Scientist: The surface our binder covers is mostly helical, with small hydrophobic side chains set among charged and polar ones. It belongs to a VapC family toxin from a Microbacterium type II toxin-antitoxin system.

The target sequence is MIYVDSCLVIYAVERDDETGDRARAALSATDTPLATSPLVMLEALVKPMRDADAEAQVRMWSAFDQFELLPVDADAYLDAALLRARHRSLRTADALHLAVARHAGCTALWTNDSRLAEASGGLAVDVIRAG

The starting design, an 82-residue minibinder, is GKSLKELAETLTPREFYSFLEAGMSKEQRKAFWSAMLSGKGSFYESLAEIVMSDPELKKRFGVSSADEFKAEMKEVLKRINQ

Co-folded model of the target and the binder:
């Protein structure tokens, strides 16, 4: 099972350029089950809601329908704290993504952020550049 | 049933997606997502192709043509905007 970061979902749904094309290609190229979490839902819906863009919101819900939804529980928050303590540049959202992916036994975390890849011990993969 | 326009006046975008999905099979929802991933056609064209290929969906949305469906859907999504 592969955990998909917010940026991949956002690019696939919202970007009409080469970055969007790469995100869509990555999501369509695998038969491995894809997963996300309520944190990805939060991050992906902020801009569509701020913009009052109902079409974009419906597109995001169509995307979420395709993923297994993983819980973000208290243990994920504690592990995220440990990750941030060890990796000073790691932001809270990224630490939570990594913790959730690890807890679920995901074999990869797909992202566009090489700094998250560095903190992940090889779990996180930058699929936009590695194409 | 209510028209798409009447539903838009009472539903949030999440609730509107739930209304759409309730009429679609899992295979149709995957096909819609796959069309979106291809980058070909618009959101409206991809959804219209699925609806027009299924007599039960045509009945559910009360439409007889792809152009009618797309026009109604565009108007609905403009009116749901908060």
């Amino acid at each position: 099972m592969i955990y998909v970061d917010s940026c991949l979902v956002i690019y696939a749904v919202e970007r009409d350029d080469e970055t969007g094309d790469r995100a869509r290609a990555a999501l369509s190229a695998t038969d491995t089950p894809l997963a996300t979490s309520p944190l990805v839902m939060l991050e992906a819906l902020v801009k569509p809601m701020r913009d009052a863009d109902a079409e974009a919101q419906v597109r995001m819900w169509s995307a979420f329908d395709q993923f297994e939804l993983l819980p973000v529980d208290a243990d994920a928050y504690l592990d995220a704290a440990l990750l941030r303590a060890r990796h000073r540049s790691l932001r809270t959202a990224d630490a939570l993504h990594l913790a959730v992916a690890r807890h679920a036994g995901c074999t990869a975390l797909w992202t566009n952020d090489s700094r998250l890849a560095e903190a992940s011990g090889g779990l996180a993969v930058d699929v936009i550049r590695a194409g | 049933g209510k028209s798409l326009k009447e539903l838009a006046e009472t539903l949030t975008p999440r609730e509107f997606y739930s209304f759409l999905e309730a009429g679609m099979s899992k295979e149709q929802r995957k096909a819609f997502w796959s069309a979106m991933l291809s980058g070909k056609g618009s959101f409206y064209e991809s959804l219209a192709e699925i609806v027009m290929s299924d007599p039960e969906l045509k009945k559910r949305f009360g439409v007889s043509s792809a152009d009618e469906f797309k026009a109604e859907m565009k108007e609905v999504l403009k009116r749901i905007n908060q």

Colleague: It covers the target from Ala52 to Gln66, plus a patch around Val13, Arg24, Leu27 and Ser28. All structures and binding effects here come from computation, not laboratory tests.

Scientist: The first round edits the binder with Tyr17→Leu, Glu21→Phe and Trp33→Arg. In helix 2, Tyr17 lies against the target's Val58, Trp61 and Ser62 and hydrogen-bonds to Asp65, which Glu21 also approaches. Trp33, in helix 3, covers Val13, Ala63 and Gln66. Is this variant predicted to bind worse than the running best, our starting design?

Colleague: Yes, far worse. Arg33 forms a salt bridge with the target's Asp65, but Leu17 keeps only Val58, Phe21 just grazes it, and the binder shifts. The new charge pair probably can't replace what the tyrosine and tryptophan provided.

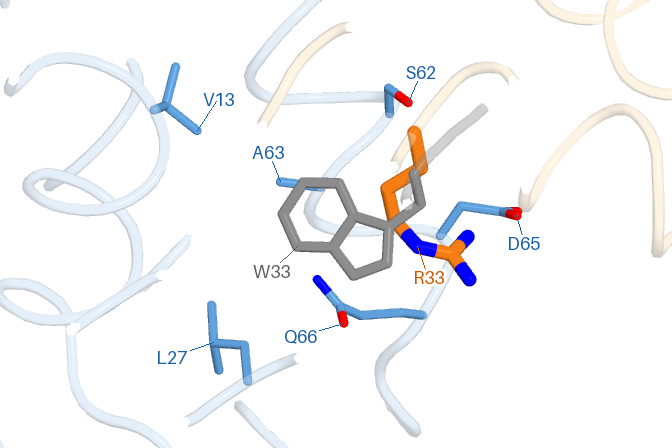
Trp33→Arg, with the old side chain gray, the new one orange, and target residues including Val13, Ala63 and Asp65 blue. Only one of the repeated predictions is pictured each time, with dashes for its possible hydrogen bonds; the discussion ignores those that don't recur across predictions.

Scientist: Next are Leu20→Phe and Tyr44→Val. Leu20 brushes the target's Val58, while Tyr44, in helix 4, hydrogen-bonds to its Glu55. Is predicted binding tightened or loosened?

Colleague: Loosened, by the look of it. Neither new residue holds a target contact, and the binder's Leu77 slips off Ala54. The larger ring at 20 may disturb packing, or valine may suit 44 poorly.

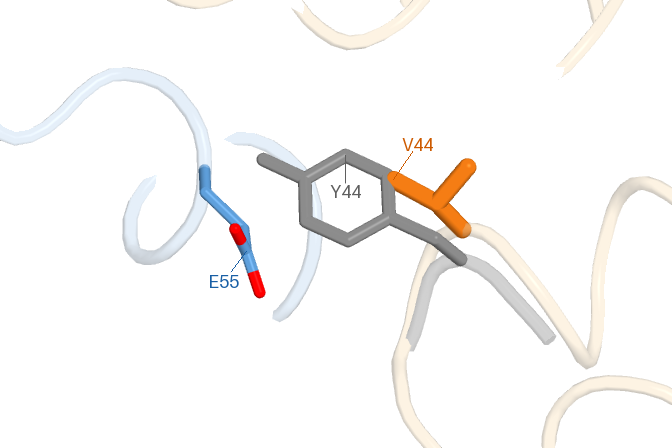
Tyr44→Val beside the target's Glu55.

Scientist: Now Tyr17→Met, Ser53→Ala and Ile80→Met. Tyr17 bonds to the target's Asp65, Ser53 is off the interface, and Ile80, in helix 6, rests on Ala54. Is predicted binding better, or not?

Colleague: Not better; about unchanged, so the starting design stays. Met17 keeps the target's Val58, Trp61 and Ser62 but loses Asp65. Met80 still covers Ala54, and Ala53 makes no contact. A loss and a gain could be cancelling.

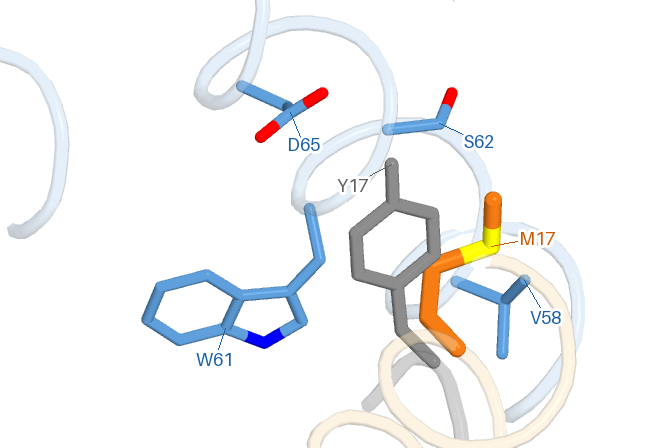
Tyr17→Met with the target's Val58, Trp61, Ser62 and Asp65.

Scientist: Take Lys2→Pro, Ser34→Gln and Tyr44→Glu. Of the old residues, only Tyr44 engages the target, at Glu55. Tag the prediction: better, worse or tie.

Colleague: Better, and all three edits enter the running best. Pro2 stays clear of the target, Gln34 skims its Ser28, and Glu44 puts a negative charge near Glu55, which should repel. These contacts don't explain the gain, though Tyr44's hydrogen bond seems dispensable.

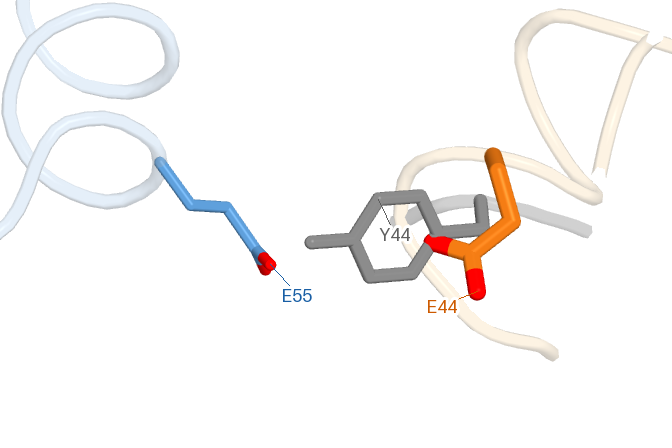
Tyr44→Glu beside the target's Glu55.

Scientist: On that design, consider Tyr17→Met with Lys58→Met. Tyr17 bonds to the target's Asp65; the binder's Lys58, in helix 5, is outside the interface. Are they predicted to strengthen or weaken binding?

Colleague: To weaken it greatly. Met17 has no hydroxyl for the target's Asp65, and the binder's Met58 makes no contact. The missing bond may matter, but Met17 was tolerated earlier, so its cost appears to depend on context.

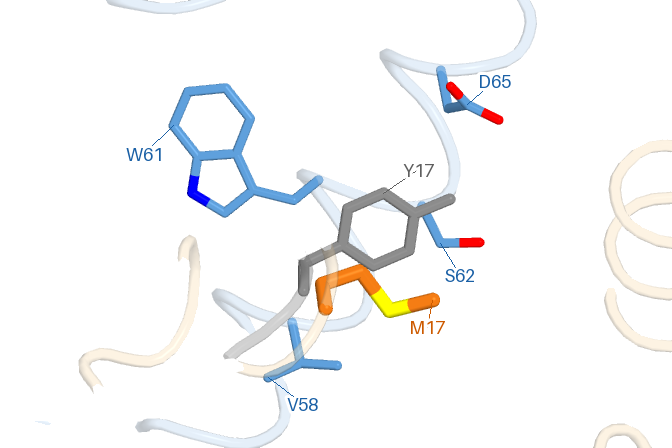
Tyr17→Met amid the target's Val58, Trp61, Ser62 and Asp65.

Scientist: Suppose someone swapped in Lys30→Asn and Ile80→Met. Lys30, in helix 3, only grazes the target's Gln66, and Ile80 sits on Ala54. Would that be a predicted upgrade?

Colleague: Yes, an upgrade, and both are carried forward. Asn30 hydrogen-bonds to the target's Gln66, and Met80 keeps Ala54, although Tyr17 leaves Val58 and Trp33 leaves Val13. Pairing amide with amide plausibly helps, but neither edit is tested alone.

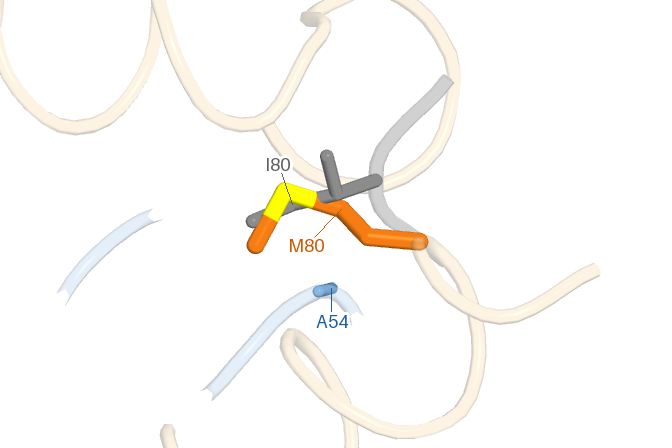
Ile80→Met against the target's Ala54.

Scientist: Then Tyr17→Met with Phe61→Val. Tyr17 now touches the target's Trp61, Ser62 and Asp65; the binder's Phe61, in helix 5, has no target partner. Is this predicted to bind worse than the running best?

Colleague: Yes, much worse. Met17 reaches the target's Val58 but gives up Asp65, and the binder's Phe32 and Met36 lose Ser62 and Arg59. Val61 makes no contact, though its smaller size might loosen the binder's fold.

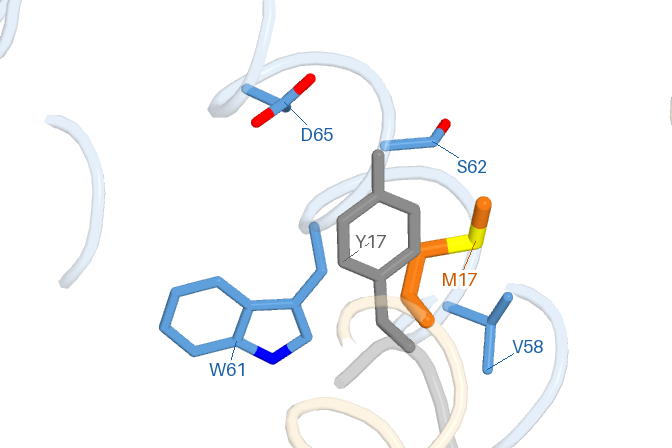
Tyr17→Met near the target's Val58, Trp61, Ser62 and Asp65.

Scientist: With Glu21→Leu, Asn30→Lys and Glu49→Asp, is modelled binding tightened or loosened? Glu21 is near the target's Asp65, Asn30 bonds to Gln66, and Glu49 is off the interface.

Colleague: Loosened, it appears. Leu21 and Asp49 find no partner, and Lys30 merely brushes the target's Gln66. Losing that hydrogen bond may outweigh any relief from removing Glu21's charge.

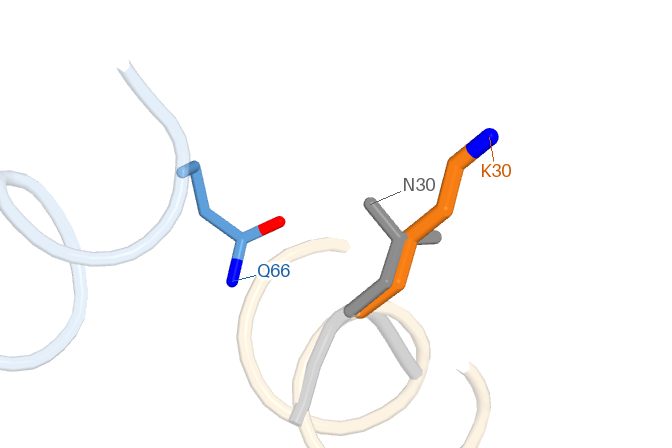
Asn30→Lys beside the target's Gln66.

Scientist: Is predicted binding better after Ser3→Pro, Tyr17→Met and Met52→Ala, or not? Among these binder residues only Tyr17 meets the target, at Trp61, Ser62 and Asp65.

Colleague: Not. It's far worse. Pro3 and the binder's Ala52 make no contact. Met17 drops the target's Asp65 and Asn30 loses its bond to Gln66, so that polar edge probably holds less well.

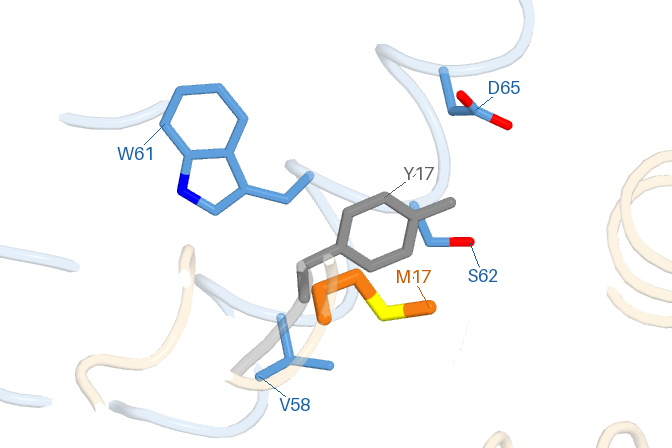
Tyr17→Met facing the target's Val58, Trp61, Ser62 and Asp65.

Scientist: Tag the prediction for Tyr17→Met with Glu21→Leu as better, worse or tie. Both old residues face the target's Asp65, one bonding to it and one sharing its charge.

Colleague: Worse, by a wide margin. Met17 lies along the target's Val58, Trp61 and Ser62, and Leu21 presses against Asp65. That gives a carboxylate a greasy neighbour in place of a hydrogen-bond donor, likely a poor trade.

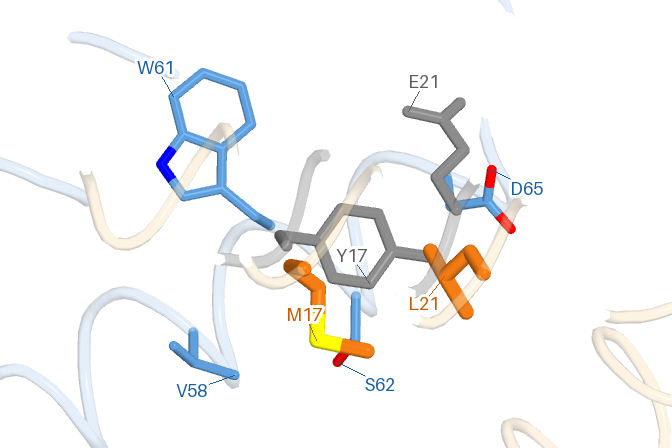
Tyr17→Met and Glu21→Leu with the target's Val58, Trp61, Ser62 and Asp65.

Scientist: What about Pro13→Ala, Arg14→Ser and Asn30→Gln? In helix 2, Pro13 rests on the target's Ala54 and Gln57, and Arg14 on Trp61. Asn30 bonds to Gln66. Is binding predicted to strengthen or weaken?

Colleague: To weaken. Ala13 keeps the target's Gln57 but not Ala54, and Ser14 still touches Trp61. Gln30 loses the bond to Gln66 despite having an amide, which suggests that length matters too.

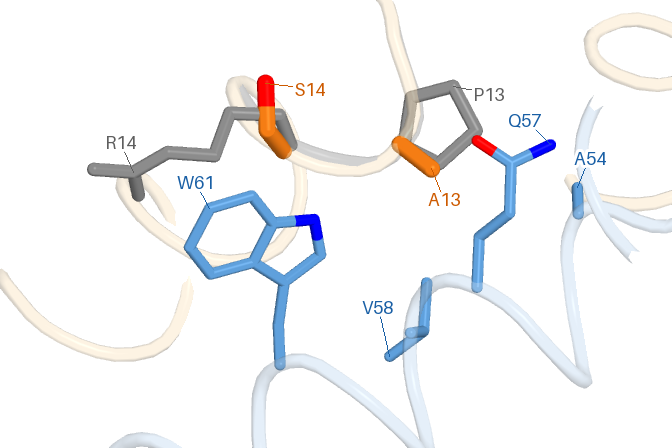
Pro13→Ala and Arg14→Ser with the target's Ala54, Gln57, Val58 and Trp61.

Scientist: Suppose we take just Ser3→Pro and Tyr17→Met. Ser3 is in a loop away from the target, and Tyr17 bonds to its Asp65. Is that an expected upgrade?

Colleague: No, a steep downgrade. Pro3 makes no contact, and Met17 again exchanges the target's Asp65 for Val58. The binder's Met52 is intact this time, so the drop doesn't require changing it.

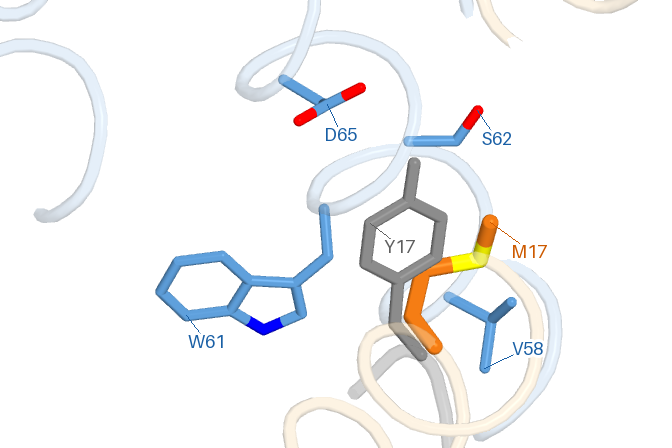
Tyr17→Met alongside the target's Val58, Trp61, Ser62 and Asp65.

Scientist: Next, Glu21→Leu and Leu47→Val. Glu21 neighbours the target's Asp65, while Leu47, in helix 4, is off the interface. Is this predicted to be worse than the running best?

Colleague: Yes, far worse. Neither new residue engages the target, and Tyr17 even regains Val58, so the contacts don't explain it. Valine may support the binder's helix less well.

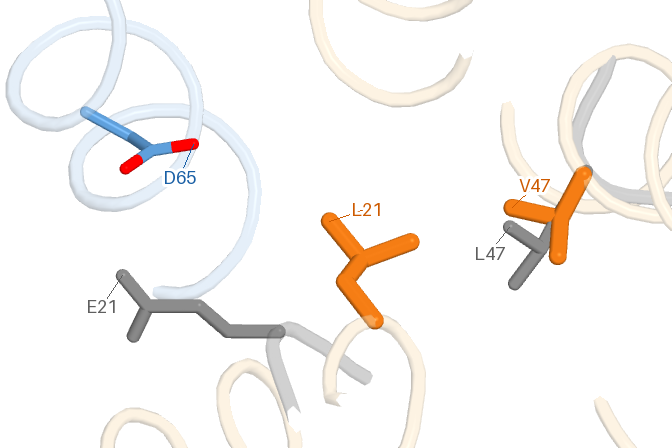
Glu21→Leu and Leu47→Val, shown with the target's Asp65.

Scientist: In helix 3, take Arg29→Ile, Phe32→Lys and Leu37→Phe. Arg29 forms a salt bridge with the target's Asp65, Phe32 lies on Ser62, and Leu37 nestles among Arg24, Leu27 and Ser28. Is predicted binding tightened or loosened?

Colleague: Loosened sharply. Ile29 loses the salt bridge, and Phe37 moves to the target's Ala12 and Arg24. Lys32 bonds to Ser62 and Glu44 pairs with Arg59, but these seemingly can't offset the disrupted packing and Asn30's lost bond.

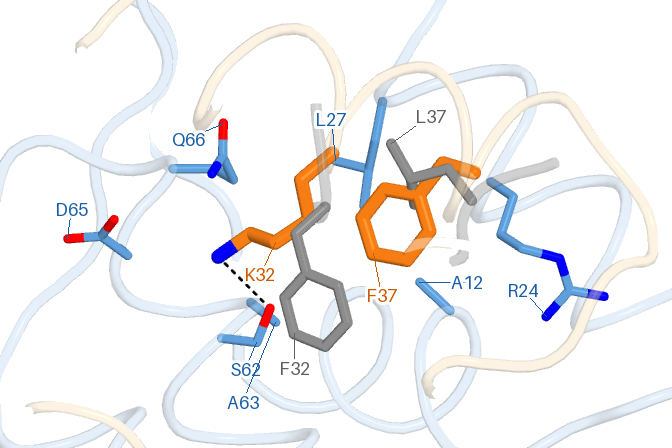
Leu37→Phe and Phe32→Lys with target residues including Ala12, Arg24, Leu27 and Ser62.

Scientist: Is computed binding better after Glu21→Leu and Lys58→Met, or not? Glu21 is close to the target's Asp65; the binder's Lys58 has no partner.

Colleague: Not. It's much worse. Leu21 only skims the target's Asp65, and Met58 makes no contact. The contacts give no clear cause, though both edits swap charge for hydrophobicity, which may suit exposed positions poorly.

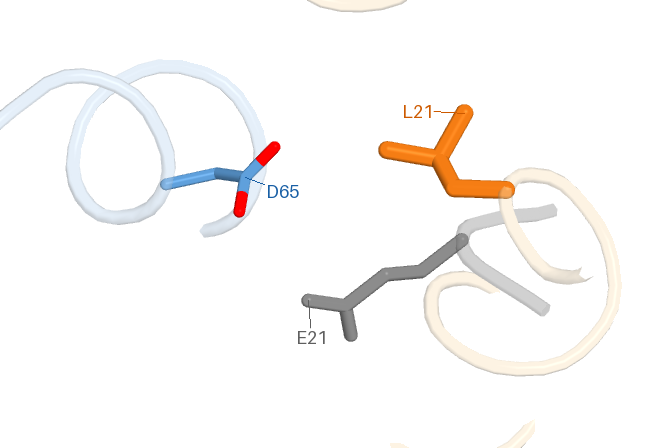
Glu21→Leu beside the target's Asp65.

Scientist: Tag the prediction for Tyr17→Val, Asn30→Lys and Met36→Glu. The old residues engage the target's Asp65, Gln66 and Arg59, respectively. Better, worse or tie?

Colleague: Worse. Val17 reaches the target's Val58, Trp61 and Ser62 but not Asp65, and Lys30 loses Gln66. Glu36 leaves Arg59 instead of pairing with it, barely reaching Arg24. Arg29's salt bridge also goes, so the polar losses probably add up.

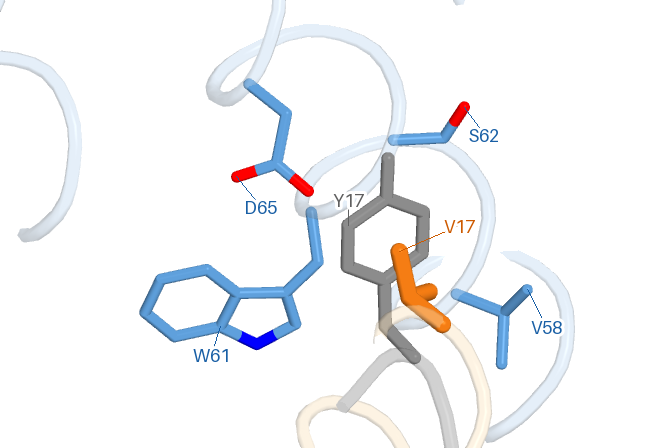
Tyr17→Val with the target's Val58, Trp61, Ser62 and Asp65.

Scientist: Are Tyr17→Ile and Asn30→Leu predicted to strengthen or weaken binding? The old residues hydrogen-bond to the target's Asp65 and Gln66.

Colleague: To weaken it severely. Ile17 covers the target's Val58, Trp61 and Ser62, and Leu30 grazes Gln66, but neither side chain can hydrogen-bond, a likely cause. Arg14 takes over Arg29's salt bridge to Asp65 without rescuing the design.

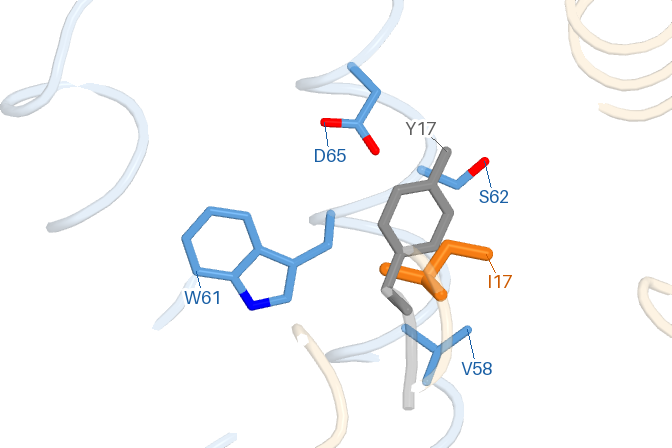
Tyr17→Ile with the target's Val58, Trp61, Ser62 and Asp65.

Scientist: Suppose someone swapped in Glu21→Gln, Arg29→Leu and Phe43→Leu. Glu21 and Arg29 flank the target's Asp65, and Phe43, in helix 4, covers Glu55, Val58 and Arg59. A predicted upgrade?

Colleague: No, more of a wash, and the running best stays. Leu43 keeps the target's Glu55 and Val58. Leu29 forfeits the salt bridge, but Gln21 turns a repulsion into a hydrogen bond with Asp65, which may compensate.

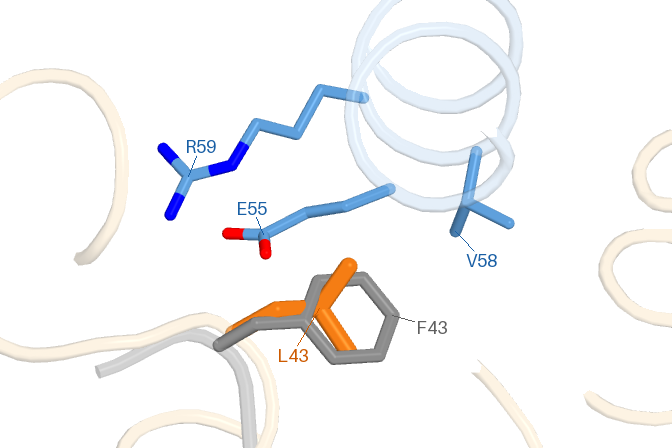
Phe43→Leu with the target's Glu55, Val58 and Arg59.

Scientist: Consider Phe32→Met, Leu37→Val and Leu77→Val. Phe32 lies on the target's Ser62, Leu37 on Arg24, Leu27 and Ser28, and Leu77, in helix 6, on Glu55. Is this predicted to bind worse than the running best?

Colleague: Yes, far worse. Met32 hardly reaches the target's Ser62 and Val37 loses Leu27, though Val77 keeps Glu55. Smaller side chains probably leave the interface underfilled.

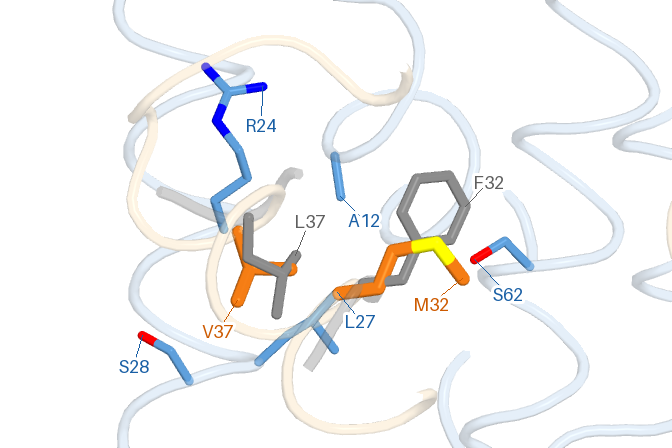
Leu37→Val and Phe32→Met with target residues including Arg24, Leu27, Ser28 and Ser62.

Scientist: Which design comes out best overall?

Colleague: The one carrying Lys2→Pro, Lys30→Asn, Ser34→Gln, Tyr44→Glu and Ile80→Met. It is predicted to bind better than the start, with a confidently modelled interface.

Its sequence is GPSLKELAETLTPREFYSFLEAGMSKEQRNAFWQAMLSGKGSFEESLAEIVMSDPELKKRFGVSSADEFKAEMKEVLKRMNQ

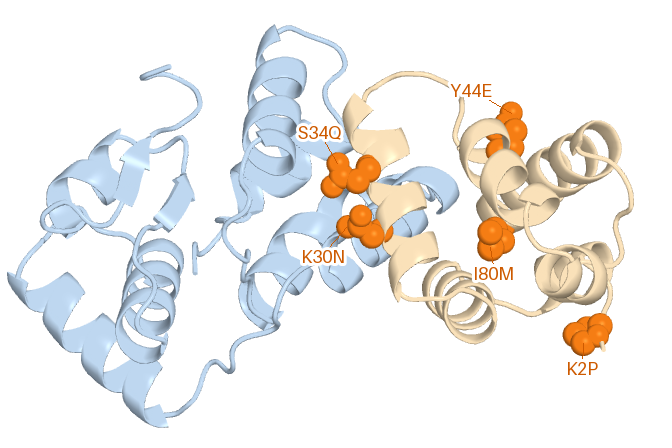
The final complex, with the target pale blue, the binder pale orange and side chains that differ from the start as orange spheres.

Scientist: So what does this target want from a binder?

Colleague: The predictions favor hydrogen-bond partners for the target's Asp65 and Gln66: tyrosine at binder position 17 and asparagine at 30. Arg29 adds a salt bridge, though a design with Gln21 ties without it.

They also favor hydrophobic bulk on the binder: Phe32 over the target's Ser62, Trp33 over Leu27, Ala63 and Gln66, Met36 along Arg59, and Leu37 among Arg24, Leu27 and Ser28. Phenylalanine or leucine at 43 covers Glu55 and Val58. Pro13 and Met80 flank Ala54, whose backbone bonds to Asn81.

Since edits always come in groups, single-position lessons are inferences. Still, the predictions favor avoiding aliphatic replacements at 17 and 30, hydrophobic residues at 21, charges at 32, 33 and 36, and a larger or smaller side chain at 37.